# Shaping a nanobody against a plant lipid-transfer protein

The target is a non-specific lipid-transfer protein from Solanaceae.

Target sequence: MAISRKLVKPLSLLLLYMVLLAESPPRAEAAITCSTVVNSLIPCLSYVMNGGKVPPTCCQGIKSLYGAAKTAADRRSVCSCLKTAASSVSGINFKNAAALPGKCGVKNIPFKISPKADCSKVK

Starting nanobody, numbered sequentially along its chain: EVQLVESGGGLVQPGRSLTLSCAASGFTNILTRMGWYRQAPGKQRELVAAILLVFTDYADSVKGRFTISRDNAKNSIYLQMNSLRPEDTALYYCALDSRYALSGDPSDAYYWGQGTQVTVSS

In silico complex, binder last:
């Protein structure tokens, strides 16, 4: 009789339900596409082009992308997306792009924002 | 101040084609993700196709049949819908997606058009 989670208080049940809803969507397919990878980093564009202040939403995007890329295959996919995007956007200062993860408190990033990145070496 | 105006919907027979257009007014550029969503009666709104830079995404149910494109000079996106099926019947919305896709917050602000109806029936 005590096996059921139905004895949990209504507020705890609501929190559990919210967690279950957060994990119900087919997040992996939608979360790791090149358009979603690049979209998460659009707020960083002002810094990587012109320097200056790093927008808070830029750092949020970098942290989200770093946390979502859980496997080596995910990280190589992200690397390939960013490599292609870097080739499509003129005016990127790659010194600024290289400094960006550190400015956002994300260290040991296994990929670079560069049209010349070797994504086969990403672990 | 962004406004999105869809056009091109209509009633068509199965197997035929339609082209939807969405004209954006206000500031947009190739660095803004735009897309087409659809909502059939009694169903949740779903992504049909999205475009950002050179990257496109498609729902599995439309791959190979639908093509999204963008004309930055006209500040417009298009959806070419070929080989239409009855299950494609829906209200189609143009959207400008300001969400950061990996943020985990699906309630991020969208700019939406009013929609254009596509009905596929004999």
């Amino acid at each position: 009789m005590a096996i059921s989670r139905k004895l949990v208080k209504p507020l705890s049940l609501l929190l559990l339900y919210m967690v279950l809803l957060a994990e119900s969507p087919p997040r992996a397919e939608a979360a790791i596409t090149c358009s979603t990878v690049v979209n998460s980093l659009i707020p960083c564009l002002s810094y990587v082009m012109n320097g200056g202040k790093v927008p808070p939403t830029c750092c949020q995007g970098i942290k989200s992308l770093y946390g979502a890329a859980k496997t080596a295959a995910d990280r190589r996919s992200v690397c390939s997306c960013l490599k292609t995007a870097a080739s499509s956007v003129s005016g990127i200062n790659f010194k600024n792009a290289a400094a960006l993860p550190g400015k956002c408190g994300v260290k040991n990033i296994p990929f670079k924002i560069s049209p010349k990145a070797d994504c086969s070496k990403v672990k | 101040e962004v406004q999105l105006v869809e056009s091109g919907g209509g009633l068509v027979q199965p197997g035929r084609s339609l082209t939807l257009s969405c004209a954006a007014s206000g500031f947009t550029n190739i660095l803004t993700r735009m897309g087409w969503y659809r909502q059939a009666p009694g169903k949740q709104r779903e992504l049909v196709a999205a475009i950002l830079l050179v990257f496109t995404d498609y729902a599995d149910s439309v791959k190979g049949r639908f093509t999204i494109s963008r004309d930055n000079a006209k500040n417009s996106i298009y959806l070419q819908m070929n080989s239409l099926r009855p299950e494609d019947t829906a209200l189609y919305y143009c959207a400008l997606d300001s969400r950061y896709a990996l943020s985990g917050d699906p309630s991020d602000a969208y700019y939406w058009g009013q929609g254009t109806q596509v009905t596929v029936s004999s």

All structures here are computed, and every statement about binding is a prediction from the modeled interface, not a measurement.

## The CDR1 and CDR2 side of the interface

The first variant, Phe55→Tyr/Asp57→Ser, ranks lower than the starting nanobody, which remains the working design. In the binder's CDR2, Phe55 rests against target Cys34, Ser35, Val38, Thr84 and Ala85, while Asp57 hydrogen-bonds to target Thr33 and Ser35. Adding a hydroxyl to the ring and removing the carboxylate could disturb both sites, but the variant yields no reliable bound structure to inspect.

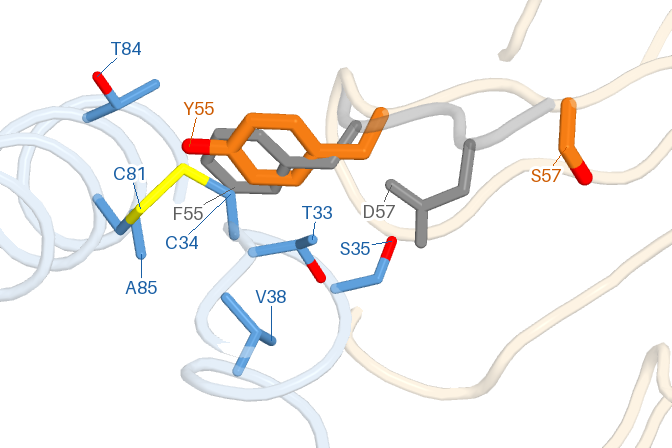
Phe55→Tyr/Asp57→Ser near target Thr33, Ser35, Val38 and Thr84, with old side chains in gray, new ones in orange and target residues in blue. Here and below, any dashes link polar atoms that lie close in one sampled model; the text goes by what most predictions agree on, which may be fewer bonds.

With Ile30→Arg/Leu31→Phe in CDR1, predicted binding is far stronger, and both mutations enter the working design. Phe31 meets the same target residues as the leucine, Ile42 and Leu45, and its broader ring may cover this hydrophobic pair better. Neither residue at binder position 30 makes a persistent contact in this comparison. Elsewhere, binder Leu102 picks up target Thr36, and binder Tyr100 leaves target Ser40. Because the mutations arrive together, neither can take sole credit.

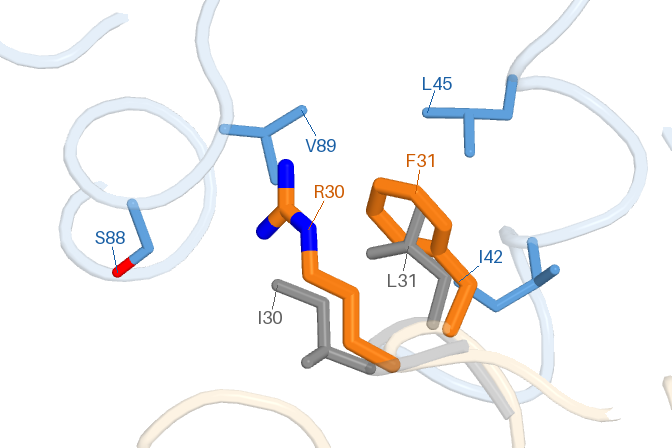
Ile30→Arg/Leu31→Phe beside target Ile42, Leu45, Ser88 and Val89.

Leu52→Asn weakens predicted binding. The CDR2 leucine lies across target Ser35, Val38 and Asn39, whereas asparagine keeps only Ser35, hydrogen-bonding to its backbone. The binder also shifts, bringing its Leu53 against target Ala85, Ser88 and Val89 and breaking a bond from its Arg99 backbone to target Asn39. The new polar contact apparently fails to repay the lost nonpolar coverage.

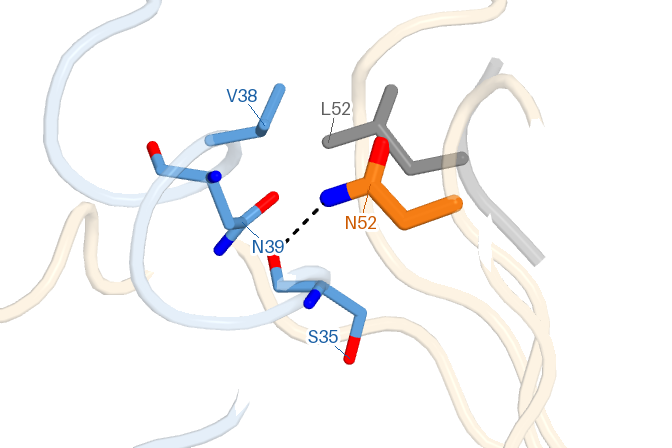
Leu52→Asn with target Ser35, Val38 and Asn39.

## Along the CDR3 loop

Asp108→Ser leaves the ranking essentially unchanged and is not carried forward. Neither side chain stays in contact with the target, which suggests that the charge at this position matters little to the interface.

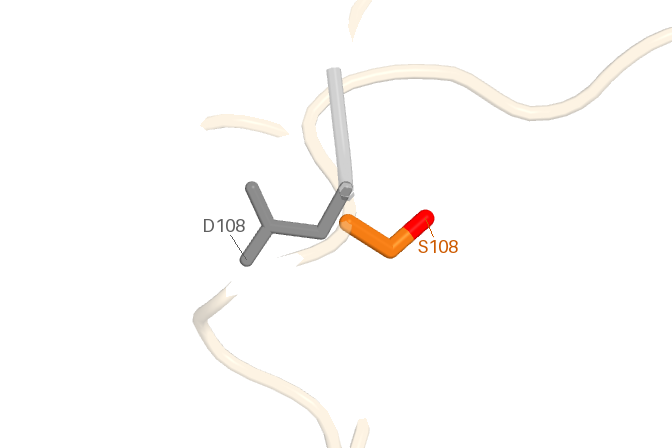
Asp108→Ser, with no target residue near enough to draw.

Gly104→Tyr ranks higher and joins the working design. Glycine has no lasting contact here, but tyrosine hydrogen-bonds to target Ser35 and leans on Thr36. A ring bearing a hydroxyl plausibly suits these small polar residues, offering both surface and a bonding partner.

Nearby contacts rearrange as well. Binder Arg33 and Leu52 let go of target Ser35, the backbone of binder Ala101 bonds to target Asn39, and binder Leu53 and Leu102 gain contact with target Val89 and Ser64, respectively.

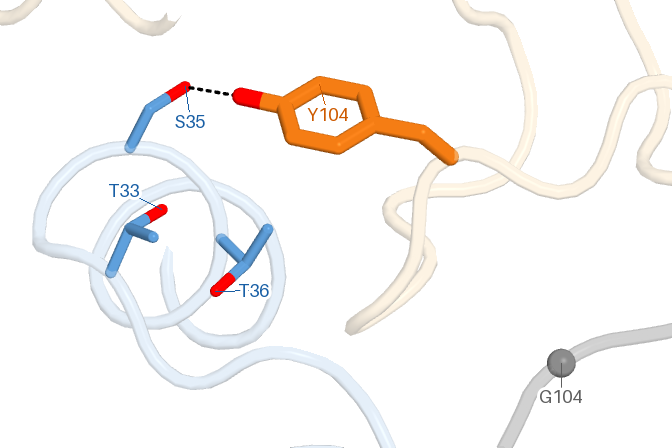
Gly104→Tyr near target Thr33, Ser35 and Thr36, with the earlier binder superimposed on the new pose.

## Around target Val38, Asn39 and Val89

Phe55→Tyr, now on its own, ranks far lower than the working design. The ring keeps its target neighbors and even adds hydrogen bonds to the backbone of target Cys81 and Ala85. However, the binder moves: its Arg33 and Leu52 return to target Ser35, its Ala101 loses the bond to target Asn39, and its Leu102 leaves target Ser40 and Ser64. Making room for the hydroxyl may pull CDR3 out of place, so a new hydrogen bond has to be judged along with the whole interface.

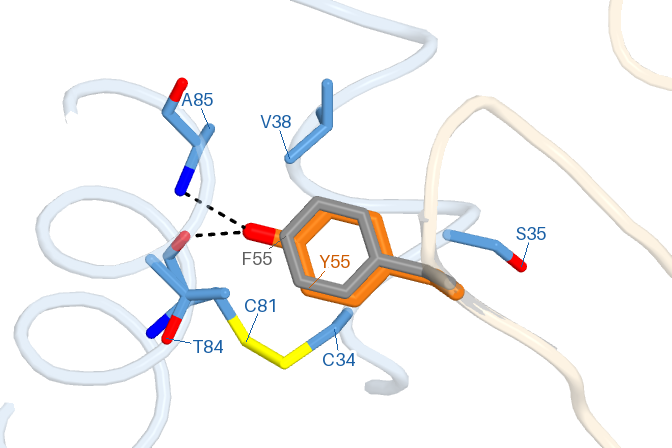
Phe55→Tyr among target Cys34, Val38, Cys81, Thr84 and Ala85, with the earlier binder superimposed on the new pose.

Predicted binding is also far weaker with Arg33→Leu in CDR1. Leucine still touches target Asn39, as arginine does, but the binder settles differently. Its Asp57 switches hydrogen-bond partner from target Thr33 to Ser35, its Tyr100 loses target Ile42, and its Ala101 no longer bonds to Asn39. The long, charged arginine may help set the binder's orientation over this polar patch.

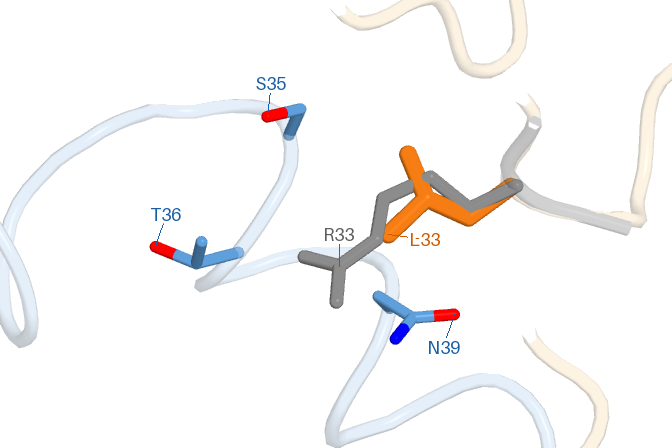
Arg33→Leu facing target Ser35, Thr36 and Asn39.

Leu53→Val drops the ranking steeply. The CDR2 leucine makes a hydrophobic contact with target Val89, and the valine variant cannot be placed on the target with confidence. Valine is shorter and branches closer to the backbone, so it may fail to reach, although there are no dependable new contacts to confirm this.

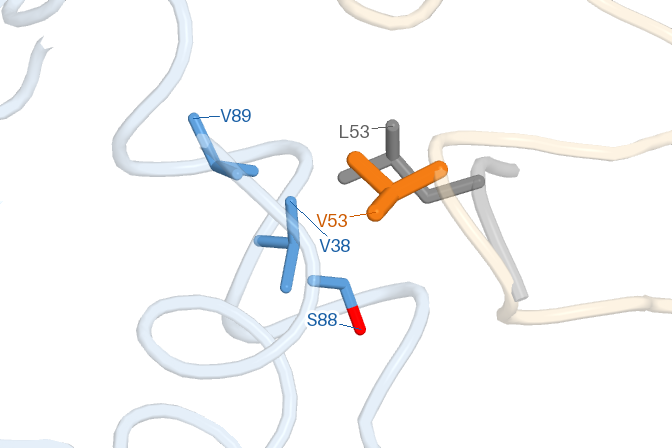
Leu53→Val near target Val38, Ser88 and Val89.

## CDR3 on the target helices, and the edge at target Ser88

The Leu102→Ala variant ranks lower. In the working design, this CDR3 leucine bridges target Thr36, Ser40, Ser64 and Leu65, which belong to separate helical stretches. Alanine holds none of these contacts, probably because a methyl group is too short to span the gap.

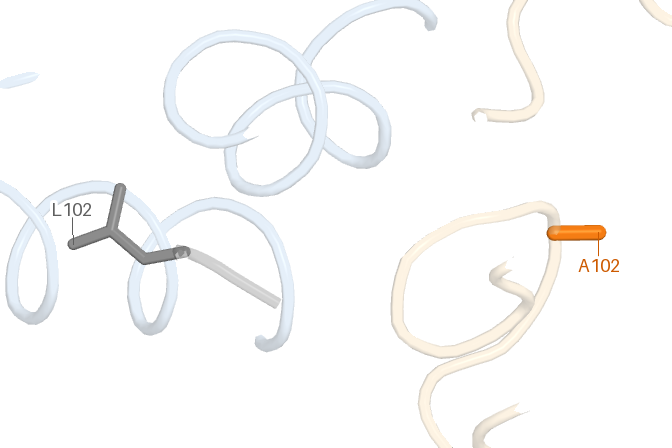
Leu102→Ala, with the earlier binder superimposed on the new pose and no target residue near enough to draw.

Arg30→Phe/Val54→Asn makes predicted binding much weaker. In the current working design, binder Arg30 hydrogen-bonds to the backbone of target Ser88, and binder Val54 just grazes target Thr84 and Ser88. A phenylalanine side chain cannot supply that bond, and asparagine puts a polar group between the binder's hydrophobic Leu53 and Phe55. Either could hurt, and the modeled complex is too uncertain to tell which.

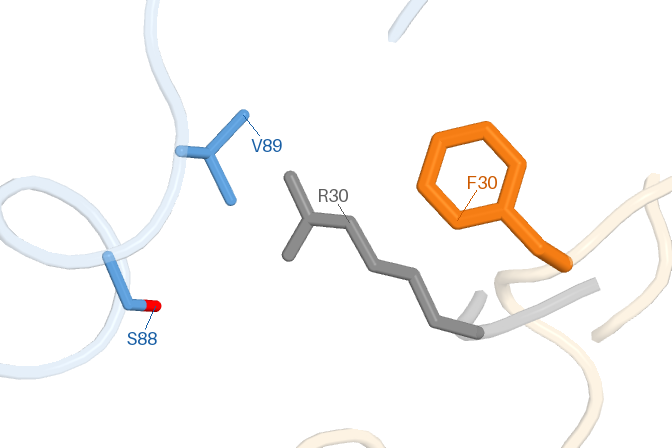
Arg30→Phe beside target Ser88 and Val89, with the variant superimposed on the earlier design's pose.

With Tyr100→Thr, the design ranks far lower. The binder's tyrosine lies against target Ile42 and Pro43, a nonpolar surface well suited to an aromatic ring, while threonine only brushes them. Binder Ala101 also loses its bond to target Asn39, and binder Leu102 slips off target Ser40 and Ser64. The ring therefore seems to support the adjoining stretch of CDR3.

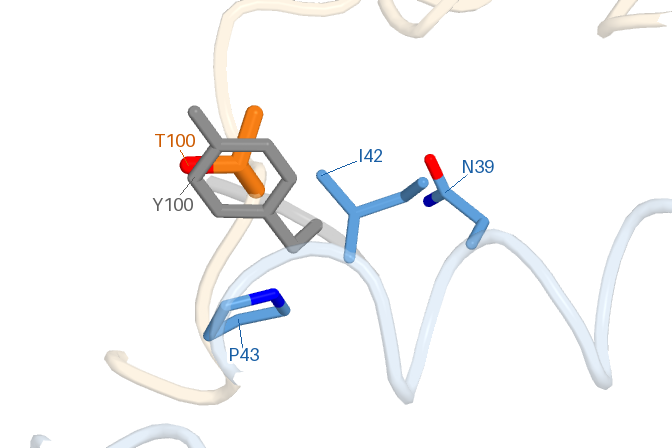
Tyr100→Thr with target Asn39, Ile42 and Pro43.

Asp97→Glu/Ser103→Pro greatly weakens predicted binding. The longer glutamate turns a marginal contact with target Asn39 into a hydrogen bond, while proline gives up serine's faint touch on target Thr36. Binder Ala101 and Tyr104 lose their bonds to target Asn39 and Ser35, respectively, and binder Leu102 loses target Leu65. Glutamate may compete for Asn39, or proline may bend the loop unfavorably, but the paired change cannot separate these explanations.

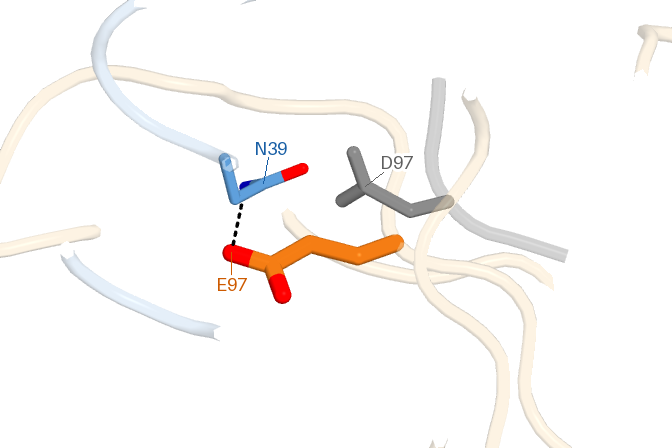
Asp97→Glu next to target Asn39.

## Binder positions 101 and 102

Ala101→Val/Leu102→Gly ranks far below the working design. Neither new residue keeps hold of the target, so the backbone bond to target Asn39 disappears along with all the leucine's contacts. Binder Tyr100 also parts from target Ile42. Losing the leucine probably contributes, given the alanine result at 102, though the branched valine or the flexibility of glycine could add to the cost.

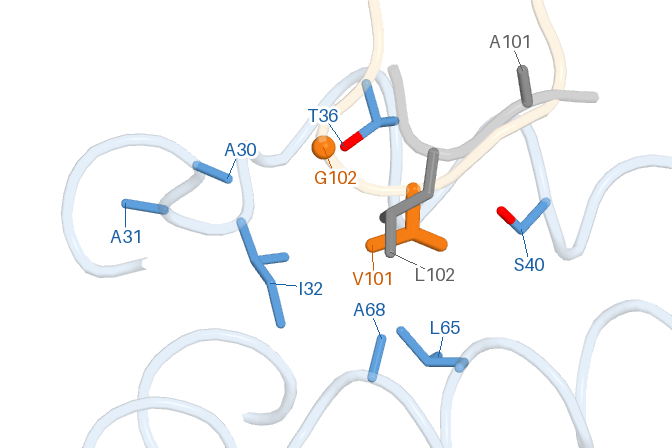
Ala101→Val/Leu102→Gly near target Thr36, Ser40 and Leu65, with the earlier binder superimposed on the new pose.

For Leu102→Trp, predicted binding is weaker. Tryptophan retains target Thr36, Ser40 and Leu65, gives up Ser64 and extends to Ile32, Val37 and Ala68. This wider footprint does not explain the decline. Since alanine also ranks lower, the site may reward the shape of leucine more than sheer size.

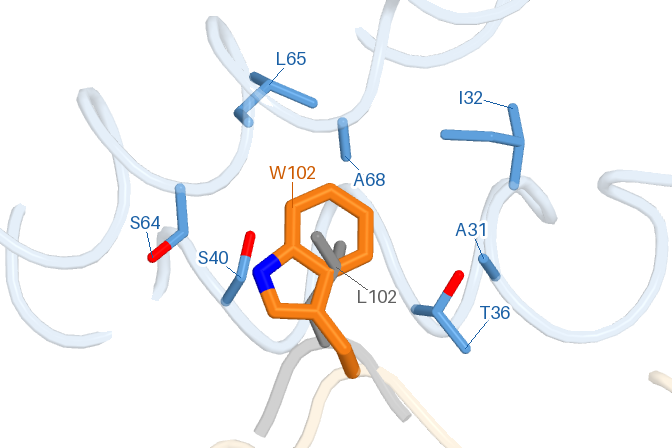
Leu102→Trp among target Ile32, Thr36, Ser40, Ser64, Leu65 and Ala68.

Arg30→Thr/Leu102→Asn ranks much lower. Binder Thr30 lacks the arginine's bond to the backbone of target Ser88. Binder Asn102 only skims target Thr36, Ser40 and Ser64 and misses Leu65. Asparagine is close to leucine in size, so its polarity may be the difficulty, although the loss at position 30 could share the blame.

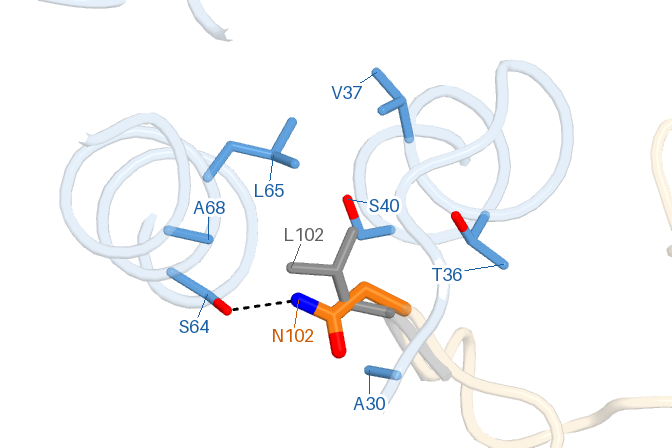
Leu102→Asn with target Thr36, Ser40, Ser64 and Leu65.

Ala101→Ser leaves predicted binding about level, and the working design keeps alanine. Both residues hydrogen-bond to target Asn39 through their backbone, which likely explains why one small side chain can stand in for the other.

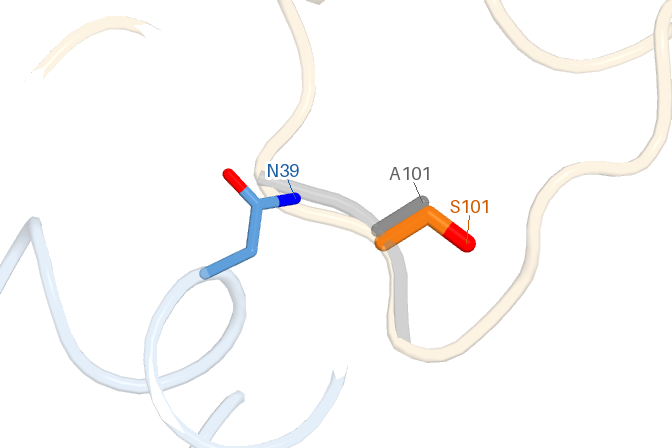
Ala101→Ser beside target Asn39.

## The whole interface

The best design overall carries Ile30→Arg/Leu31→Phe/Gly104→Tyr. It ranks far higher than the starting nanobody, and its interface is predicted with confidence.

Final sequence: EVQLVESGGGLVQPGRSLTLSCAASGFTNRFTRMGWYRQAPGKQRELVAAILLVFTDYADSVKGRFTISRDNAKNSIYLQMNSLRPEDTALYYCALDSRYALSYDPSDAYYWGQGTQVTVSS

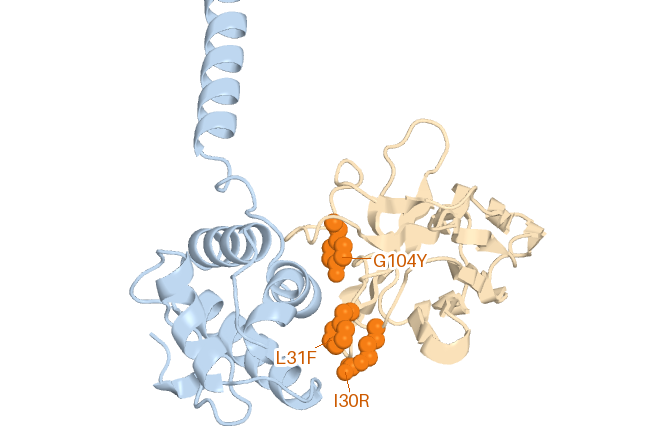
The final complex, with the target in pale blue, the binder in pale orange and side chains that differ from the start as orange spheres.

Against this target, the predictions favor well-fitted hydrophobic side chains from all the CDR loops. Aromatic rings suit binder position 31, over target Ile42, Leu45 and Val89, and position 100, over target Ile42 and Pro43. Position 55 prefers phenylalanine, set among target Cys34, Val38, Thr84 and Ala85. Leucine is favored at binder position 52 against target Val38 and Asn39, at 53 against target Val89, and at 102 between target Thr36 and Leu65.

Among polar contacts, the predictions favor a tyrosine at binder position 104 that reaches target Ser35, a small residue at 101 whose backbone bonds to target Asn39, and arginine at 33. The best model also links binder Arg30 to target Ser88 and binder Asp57 to target Thr33, though neither position is tested alone.

The predictions argue against shrinking binder residues 53, 100 or 102, enlarging 102 to tryptophan, or adding polarity at 52 or 55. They also caution against gaining a hydrogen bond at the expense of CDR3's backbone bond to target Asn39, a trade that repeatedly accompanies weaker predicted binding.